# Tuning a helical minibinder against FliT

The starting design was an 86-residue minibinder that laid its long second helix across the helices of its target, the Enterobacter flagellar protein FliT.

Target sequence: MADKLTRQIALMLQSNERLQQLADEEAWEYFNEEVAAYARGMQALCEFNLSPLAEDVRAQLAQLLAQDERLRQRMSVRLGHLSNNISALLKSNASAQAYHTV

Starting binder: LSLRKYVKFMIEIAEEIKEIKEELKKIEEEIEEEEEEEEEEGEEEKKEKLEKIIVKIQMLLSQFQLLSSFFAMREAMMKKIKEILQ

The predicted pose of the binder on its target:
């Protein structure tokens, strides 16, 4: 059972690295697919009995939390950019509509 | 980042997208009438601009919804894991 937990953590570390790389490449369609898989992996990880943990497993999980926090911070910035871009497009459309309703 | 803020934003955007789709439908009807005479370049250009805007908004909104769901799901799970590591 510890082997399943270690494999799950390793899969999530790899998925986190792929998400960071896909964000760097701005490959957002592939990013969206991978983030869904990452979220499912996170749910599966929470279903393991995490108490008690061997020291090396604790170190791996701490590494995953640090990488997840970096991913979270990056995605928070992207969420802000998405919101701003949507709002800007709507403002552009409203201006075009005002031109036509003279 | 608050989940309620994201839900409110998504509702507001969905309502605005609906309005744009209605405007696009009106423009399509006007173009069909003009196709029986002579195509008016201004109306066709407006149709293409609106179509591009709505496709971009839908794509961006889909990404927004996915990321918002990611934040909501992970927050509770990562809190649980952090407590175990303390």
């Amino acid at each position: 059972m510890a082997d399943k937990l270690t494999r799950q953590i390793a899969l999530m570390l790899q998925s986190n690295e792929r998400l960071q790389q896909l964000a760097d490449e701005e490959a957002w369609e592939y990013f969206n697919e991978e983030v869904a898989a990452y979220a499912r992996g996170m749910q599966a990880l929470c279903e393991f009995n995490l108490s008690p943990l061997a020291e090396d497993v604790r170190a791996q999980l701490a590494q995953l939390l640090a990488q997840d926090e970096r991913l979270r911070q990056r995605m928070s910035v992207r969420l802000g950019h998405l919101s701003n871009n949507i709002s800007a497009l709507l403002k552009s459309n409203a201006s075009a509509q005002a031109y036509h309703t003279v | 980042l608050s989940l309620r803020k994201y839900v409110k934003f998504m509702i507001e955007i969905a309502e605005e997208i609906k309005e744009i789709k209605e405007e696009l439908k009106k423009i399509e009807e006007e173009i069909e009438e003009e196709e029986e005479e002579e195509e008016e370049e201004g109306e066709e250009e407006k149709k293409e601009k609106l179509e591009k805007i709505i496709v971009k908004i839908q794509m961006l909104l889909s990404q927004f919804q996915l990321l918002s769901s990611f934040f909501a799901m992970r927050e509770a799970m990562m809190k649980k894991i952090k407590e175990i590591l303390q």

The end of binder helix 2 covered a hydrophobic patch around target Met42, Leu61 and Leu65, and its middle passed target Asn32 and Arg78. Its earlier turns joined helix 1 along the target helix carrying Ile86, Leu89 and Leu90.

All structures and binding changes here were computed, not observed in an experiment. A script chose the substitutions, and each candidate was compared with its parent, the best design up to that point.

## The long helix and its helix 1 flank

Bearing p.Leu60Thr/p.Ile81Val/p.Leu85Ile, the binder was predicted to bind FliT less strongly. Binder Leu60 had rested against target Leu82 and Ile86, while binder Ile81 and Leu85 shared target Leu61 and Leu65. Smaller or beta-branched replacements may have filled these surfaces poorly, but the candidate could not be placed reliably.

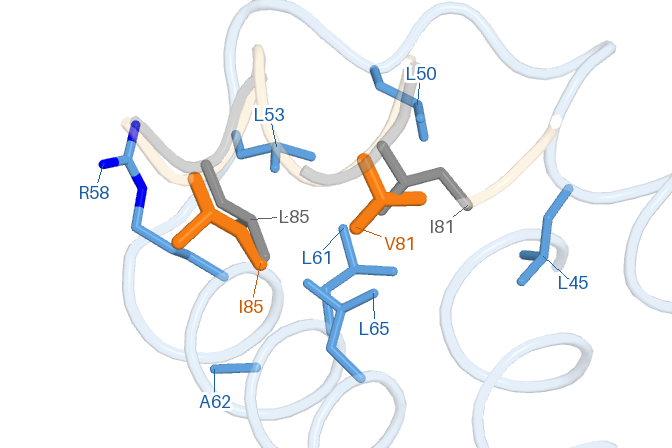
The p.Ile81Val/p.Leu85Ile sites near target Arg58, Leu61 and Leu65, with old side chains gray, new ones orange and target residues blue. These views use one predicted model apiece and draw its polar contacts as dashes; a bond that most other predictions lack is treated as absent in the text.

The combination p.Phe64Glu/p.Leu67Arg/p.Phe70Trp was unfavorable for predicted binding. Binder Phe64 and Leu67 had covered target Leu79 and its neighbors, and binder Phe70 met target Val35 and Tyr38. The new pose was uncertain, so charge against leucines, repulsion from target Arg78 and excess bulk all remained possible causes.

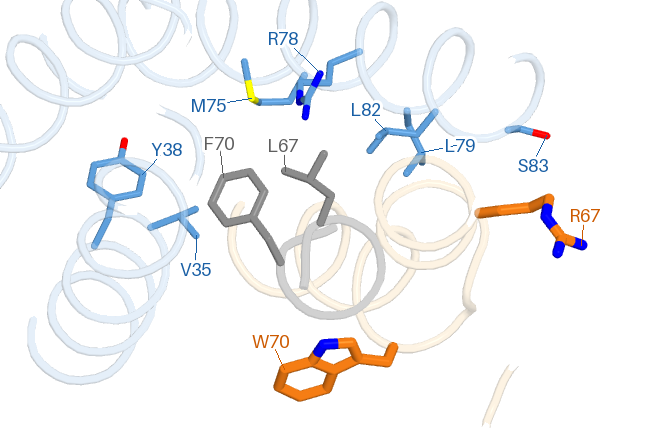
The p.Leu67Arg/p.Phe70Trp substitutions overlaid on the parent's pose, near target Val35, Tyr38 and Arg78.

In the p.Phe9Leu variant, modelled recognition of the target was poorer. Binder Phe9 had lain over target Ser83 and Ile86. No dependable pose emerged, but this lone substitution suggested that a smaller hydrophobe could not replace the ring's broad surface.

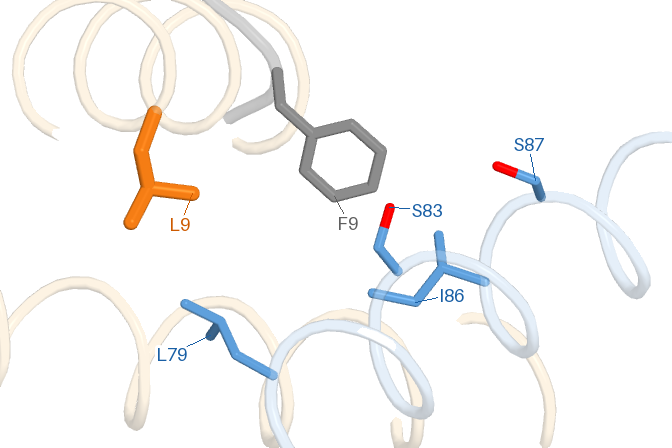
The p.Phe9Leu substitution overlaid on the parent's pose, beside target Ser83 and Ile86.

With p.Ile20Leu/p.Lys80Arg/p.Ile81Pro, the binder was expected to bind far less strongly. Binder Ile20 and Lys80 had only grazed FliT, whereas Ile81 sat among target Leu45, Cys46, Leu61 and Leu65. Proline, which lacks the backbone NH a helix needs, was the likeliest culprit, though no reliable complex confirmed this.

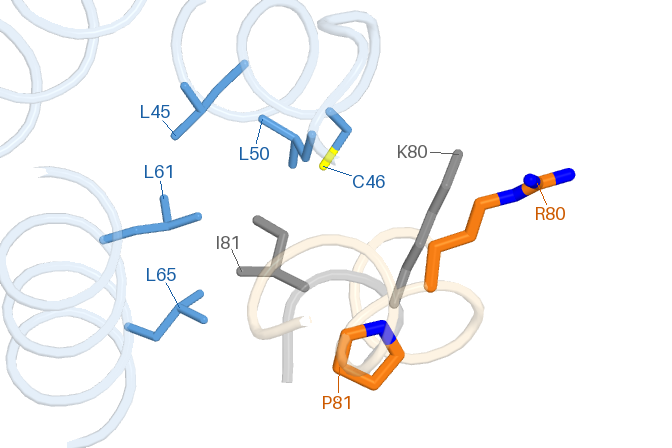
The p.Lys80Arg/p.Ile81Pro sites beside target Cys46, Leu61 and Leu65.

The pair p.Ile20Thr/p.Phe70Trp was computed to be unfavorable for binding. Threonine reduced helix propensity at a peripheral site, and tryptophan may have been too large beside target Val35 and Tyr38. Neither effect was isolated, and the candidate's placement was unresolved.

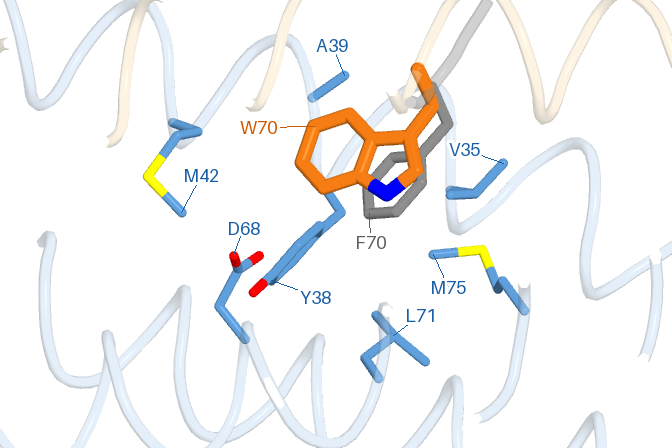
The p.Phe70Trp substitution among target Val35, Tyr38, Leu71 and Met75.

In the p.Met77Ile variant, predicted recognition was essentially intact. Binder residue 77 kept target Met42 and Gln43 while trading target Cys46 for Ala39. One hydrophobic fit apparently served about as well as the other, and the parent kept methionine.

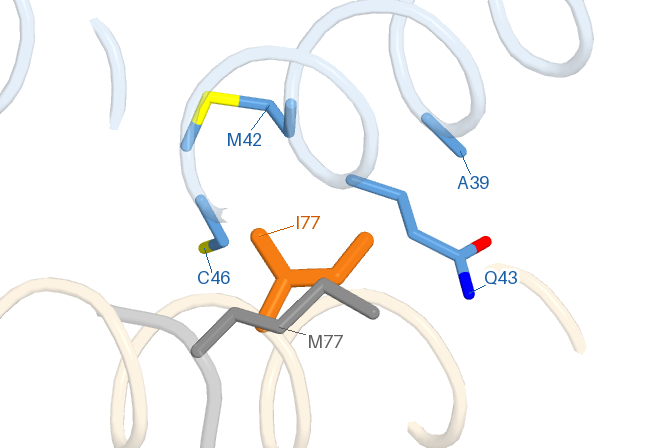
The p.Met77Ile substitution facing target Ala39, Met42, Gln43 and Cys46.

Carrying p.Leu67Met/p.Met78Trp/p.Lys82His, the binder had weaker predicted affinity. Binder Leu67 had touched target Met75, Arg78 and Leu79, while binder Met78 and Lys82 converged on target Leu65. A rigid indole could have crowded the space used by flexible Met78, but there was no trustworthy pose to check.

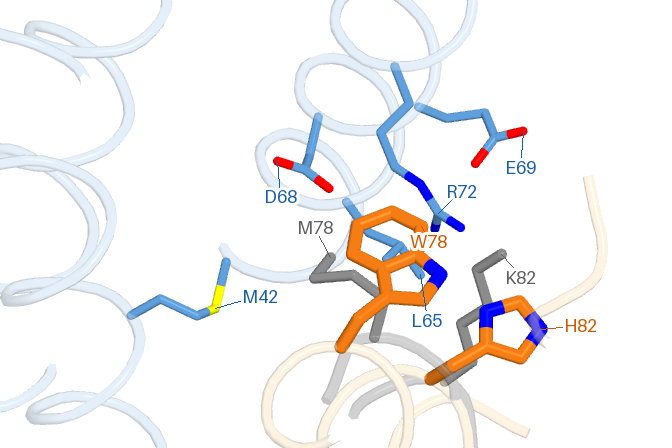
The p.Met78Trp/p.Lys82His sites near target Met42, Leu65 and Asp68.

The set p.Phe9Tyr/p.Lys56Met/p.Leu85His was unfavorable for modelled binding. It altered side chains facing target Ile86, Leu89 and Leu61, respectively, and left the docking uncertain. Polar histidine plausibly suited the hydrophobic patch less well than binder Leu85, although either accompanying substitution could have contributed.

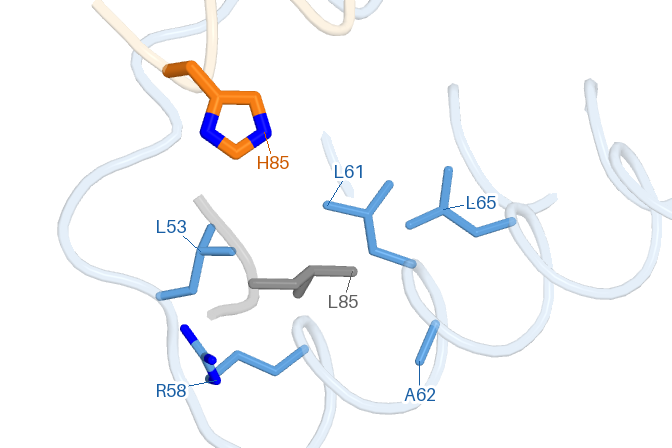
The p.Leu85His substitution overlaid on the parent's pose, near target Arg58, Leu61 and Leu65.

In the p.Ile20Met/p.Lys46Leu/p.Leu61Ala variant, computed recognition was poorer. All three original binder residues had merely brushed FliT, and the candidate had no clear placement, so the contacts did not explain the loss.

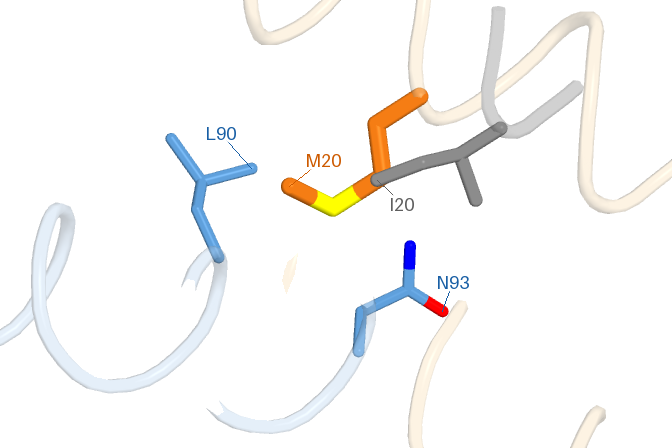
The p.Ile20Met substitution overlaid on the parent's pose, near target Leu90 and Asn93.

## Between target Asn32 and Arg78

Bearing p.Leu67Glu, the binder was predicted to bind more strongly, and this candidate became the parent. Leucine had leaned on target Met75, Arg78 and Leu79. Glutamate instead touched target Asn32 and formed a salt bridge with Arg78. Pairing with that charge probably helped, although packing also shifted elsewhere: binder Phe64 gained target Ser83, while binder Leu60 lost target Leu82.

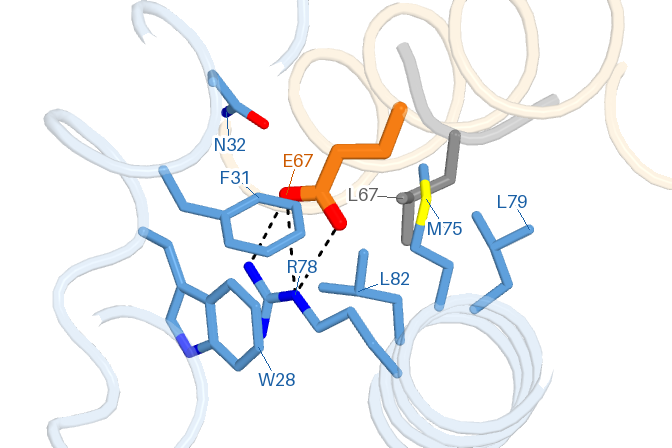
The p.Leu67Glu substitution among target Asn32, Met75, Arg78 and Leu79.

The pair p.Glu30Asn/p.Glu67Tyr was roughly neutral for predicted binding. Binder residue 30 lost a marginal contact with target Gln97. Tyrosine gave up the salt bridge but hydrogen-bonded to target Asn32 and spread across target Phe31, Met75, Leu79 and Leu82. This looked like another way to satisfy a partly polar site. Glu67 stayed in the parent.

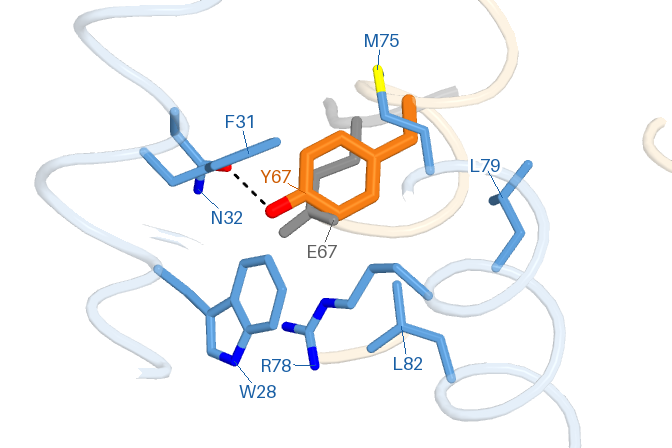
The p.Glu67Tyr substitution near target Phe31, Asn32 and Arg78.

## Along the contact face of helix 2

In the p.Leu1Met/p.Lys49Arg/p.Ile57Leu variant, modelled recognition was far poorer. Of the replaced binder residues, only Ile57 had held steady contacts, with target Leu89 and Leu90. That cast suspicion on its altered branching, although no credible pose was available to test the idea.

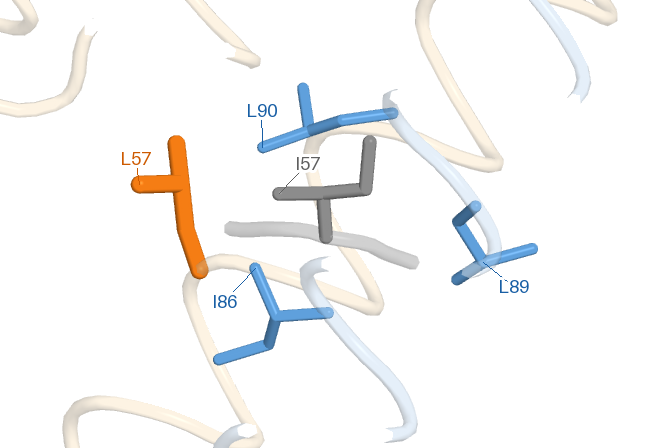
The p.Ile57Leu substitution overlaid on the parent's pose, against target Ile86, Leu89 and Leu90.

With p.Leu24Phe/p.Leu85Asp, the binder was expected to bind much less strongly. Binder Leu24 had only skimmed target Leu90, but binder Leu85 nestled against target Leu61 and Leu65 and made a backbone hydrogen bond with target Arg58. The new arrangement was uncertain; a carboxylate stripped of water among leucines seemed the likelier problem.

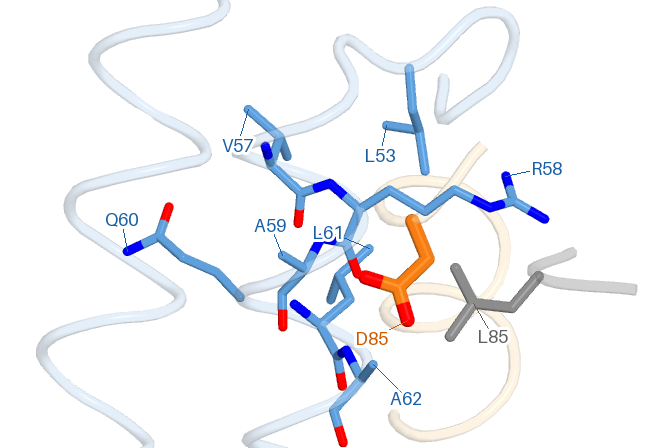
The p.Leu85Asp substitution overlaid on the parent's pose, near target Leu53, Arg58 and Leu61.

The pair p.Ser68Val/p.Met78Leu was strongly unfavorable for computed binding. Binder Ser68 had scarcely reached target Leu79, while binder Met78 fitted between target Met42, Leu65 and Asp68. Branched leucine may have lacked methionine's reach and flexibility, but this candidate neither separated the substitutions nor docked convincingly.

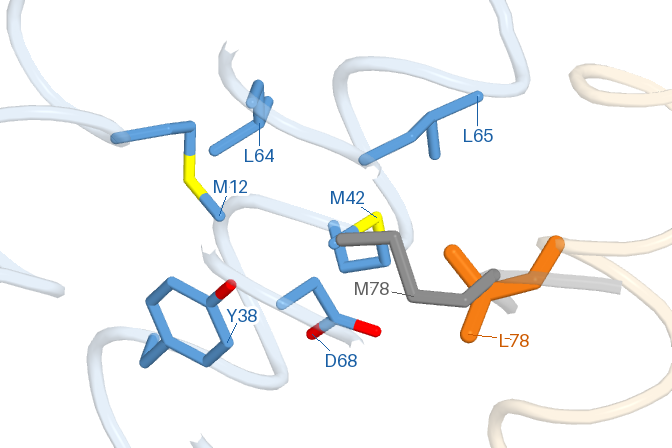
The p.Met78Leu substitution among target Met42, Leu64, Leu65 and Asp68.

In the p.Gln63Val variant, predicted recognition was about the same. Valine retained the contact with target Leu82 but lost glutamine's hydrogen bond to target Arg78. That bond appeared dispensable, perhaps because binder Glu67 already paired with the arginine. The parent was unchanged.

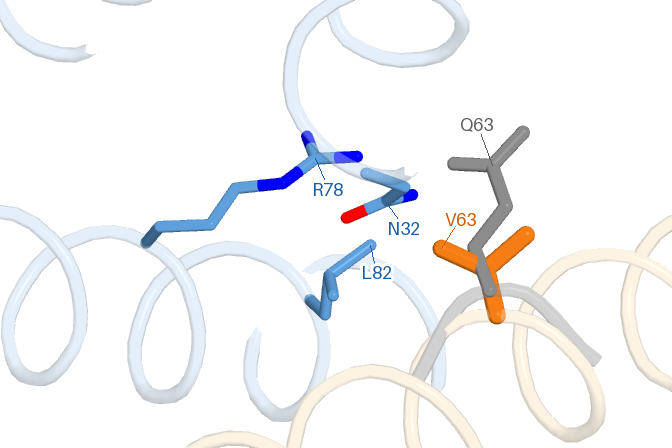
The p.Gln63Val substitution beside target Asn32, Arg78 and Leu82.

## The target's C-terminal helix and the Met42 patch

Bearing p.Lys49Arg/p.Ile53Leu, the binder was predicted to bind far more strongly, and both substitutions were carried forward. Binder Lys49 had lacked a steady partner, and Ile53 had only grazed target Leu89. Now Arg49 hydrogen-bonded to target Asn93, and binder Leu53 settled against target Leu89 and Asn93. Helix 1 contacts also shifted toward binder Tyr6 and Phe9.

Extending the interface plausibly explained the gain, but neither substitution could claim it alone. Arg49 had also appeared in the much poorer candidate containing p.Ile57Leu, so it was no guarantee of improvement.

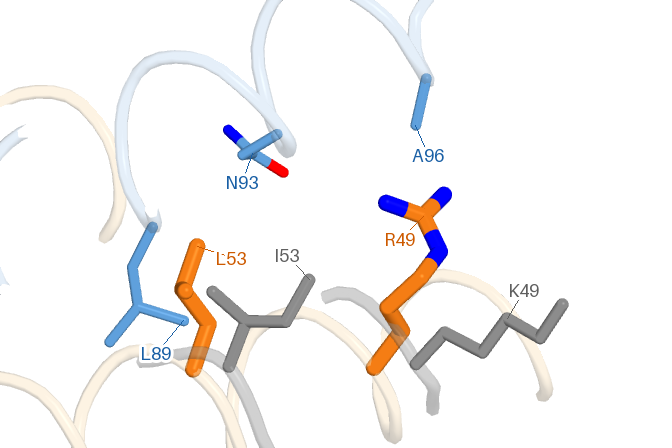
The p.Lys49Arg/p.Ile53Leu sites facing target Leu89, Asn93 and Ala96.

The pair p.Phe64Leu/p.Leu66Thr was about neutral for modelled binding and was not kept. Binder Leu64 covered target Leu79 and Leu82 as the ring had, while binder Thr66 lost contact with target Asn32. Aromaticity at 64 and packing at 66 therefore seemed optional, although helix 1 contacts moved too.

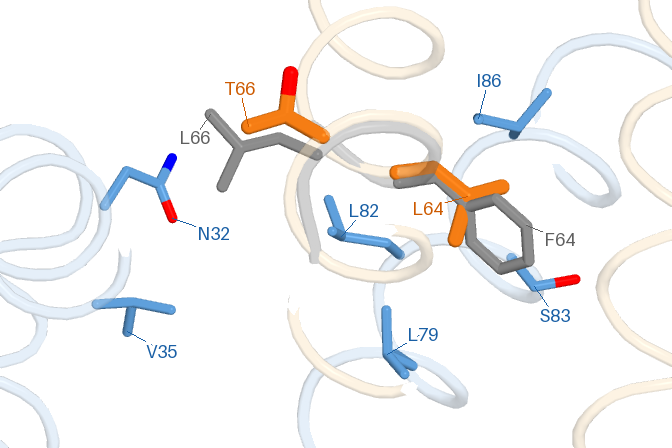
The p.Phe64Leu/p.Leu66Thr sites near target Asn32, Leu79 and Leu82.

In the p.Met78Phe variant, computed recognition was essentially intact. Phenylalanine preserved contacts with target Tyr38, Met42, Leu65 and Asp68 and added target Leu64. The site apparently had room for a phenyl ring, but the extra contact brought no clear benefit, and the parent retained methionine.

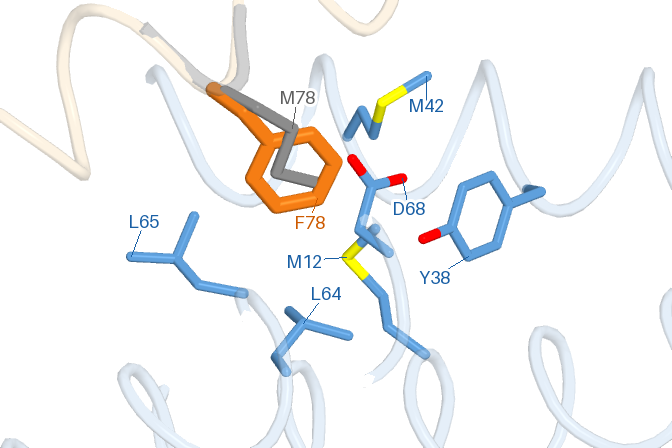
The p.Met78Phe substitution among target Tyr38, Met42, Leu64 and Leu65.

Carrying p.Ile31Tyr/p.Lys46Glu/p.Ser68Val, the binder had stronger predicted affinity, and all three substitutions were retained. Binder Tyr31 made no lasting contact, and Glu46 just reached target His100. Binder Val68 met target Leu79, as serine had in the parent, but offered a nonpolar surface. Elsewhere, binder Leu60 and Gln63 gained target Trp28, while binder Phe71 lost target Ser76 and Leu79.

A better hydrophobic match at 68 was plausible but not isolated. Its tolerance here also pointed toward p.Met78Leu as the cause of the earlier p.Ser68Val/p.Met78Leu loss.

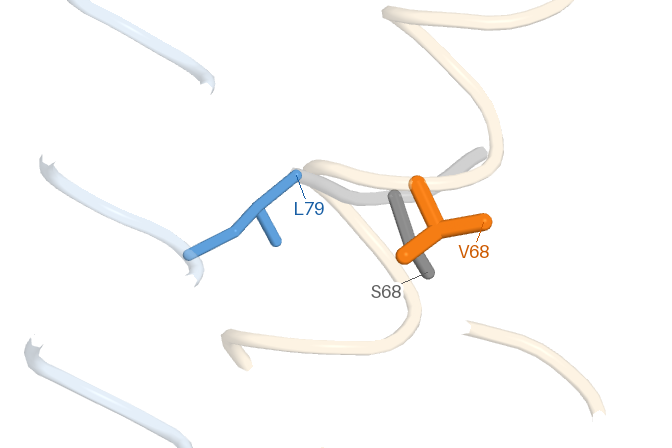
The p.Ser68Val substitution beside target Leu79.

## The whole interface

The best design carried p.Ile31Tyr/p.Lys46Glu/p.Lys49Arg/p.Ile53Leu/p.Leu67Glu/p.Ser68Val. It was predicted to bind far better than the starting design, and its interface was modelled with confidence.

Final binder: LSLRKYVKFMIEIAEEIKEIKEELKKIEEEYEEEEEEEEEEGEEEEKERLEKLIVKIQMLLSQFQLEVSFFAMREAMMKKIKEILQ

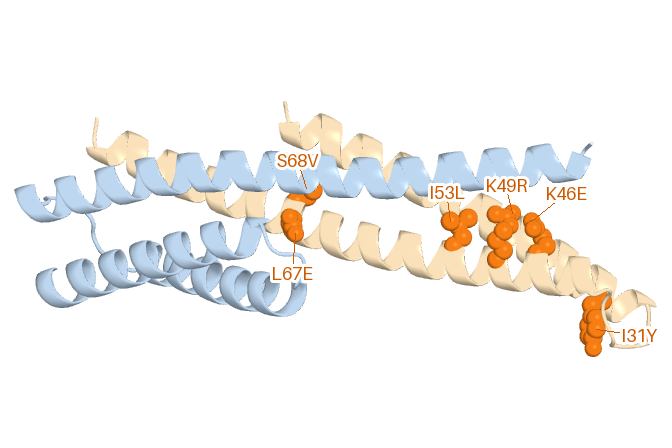
The final complex, with FliT pale blue, the binder pale orange and side chains that differ from the start as orange spheres.

The predictions favored a long hydrophobic stripe on binder helix 2, running through Ile57, Leu60, Phe64, Phe70, Met78, Ile81 and Leu85, supported by Phe9 on helix 1. Leucine was tolerated at 64, isoleucine at 77 and phenylalanine at 78.

They also favored partners for the target's polar groups. Binder position 67 did best with glutamate paired to target Arg78 or tyrosine bonded to target Asn32. Binder Arg49 and Leu53 together gave the largest step, engaging target Leu89 and Asn93. Binder Arg74 formed a salt bridge with target Asp68 in both the starting and final designs, but was never varied.

The clearest single substitution to avoid was leucine at binder position 9. On the less direct evidence of combined substitutions, the predictions also disfavored proline at 81, polar or charged residues at 85, tryptophan at 70 or 78, and seemingly conservative swaps to leucine at 57 or 78.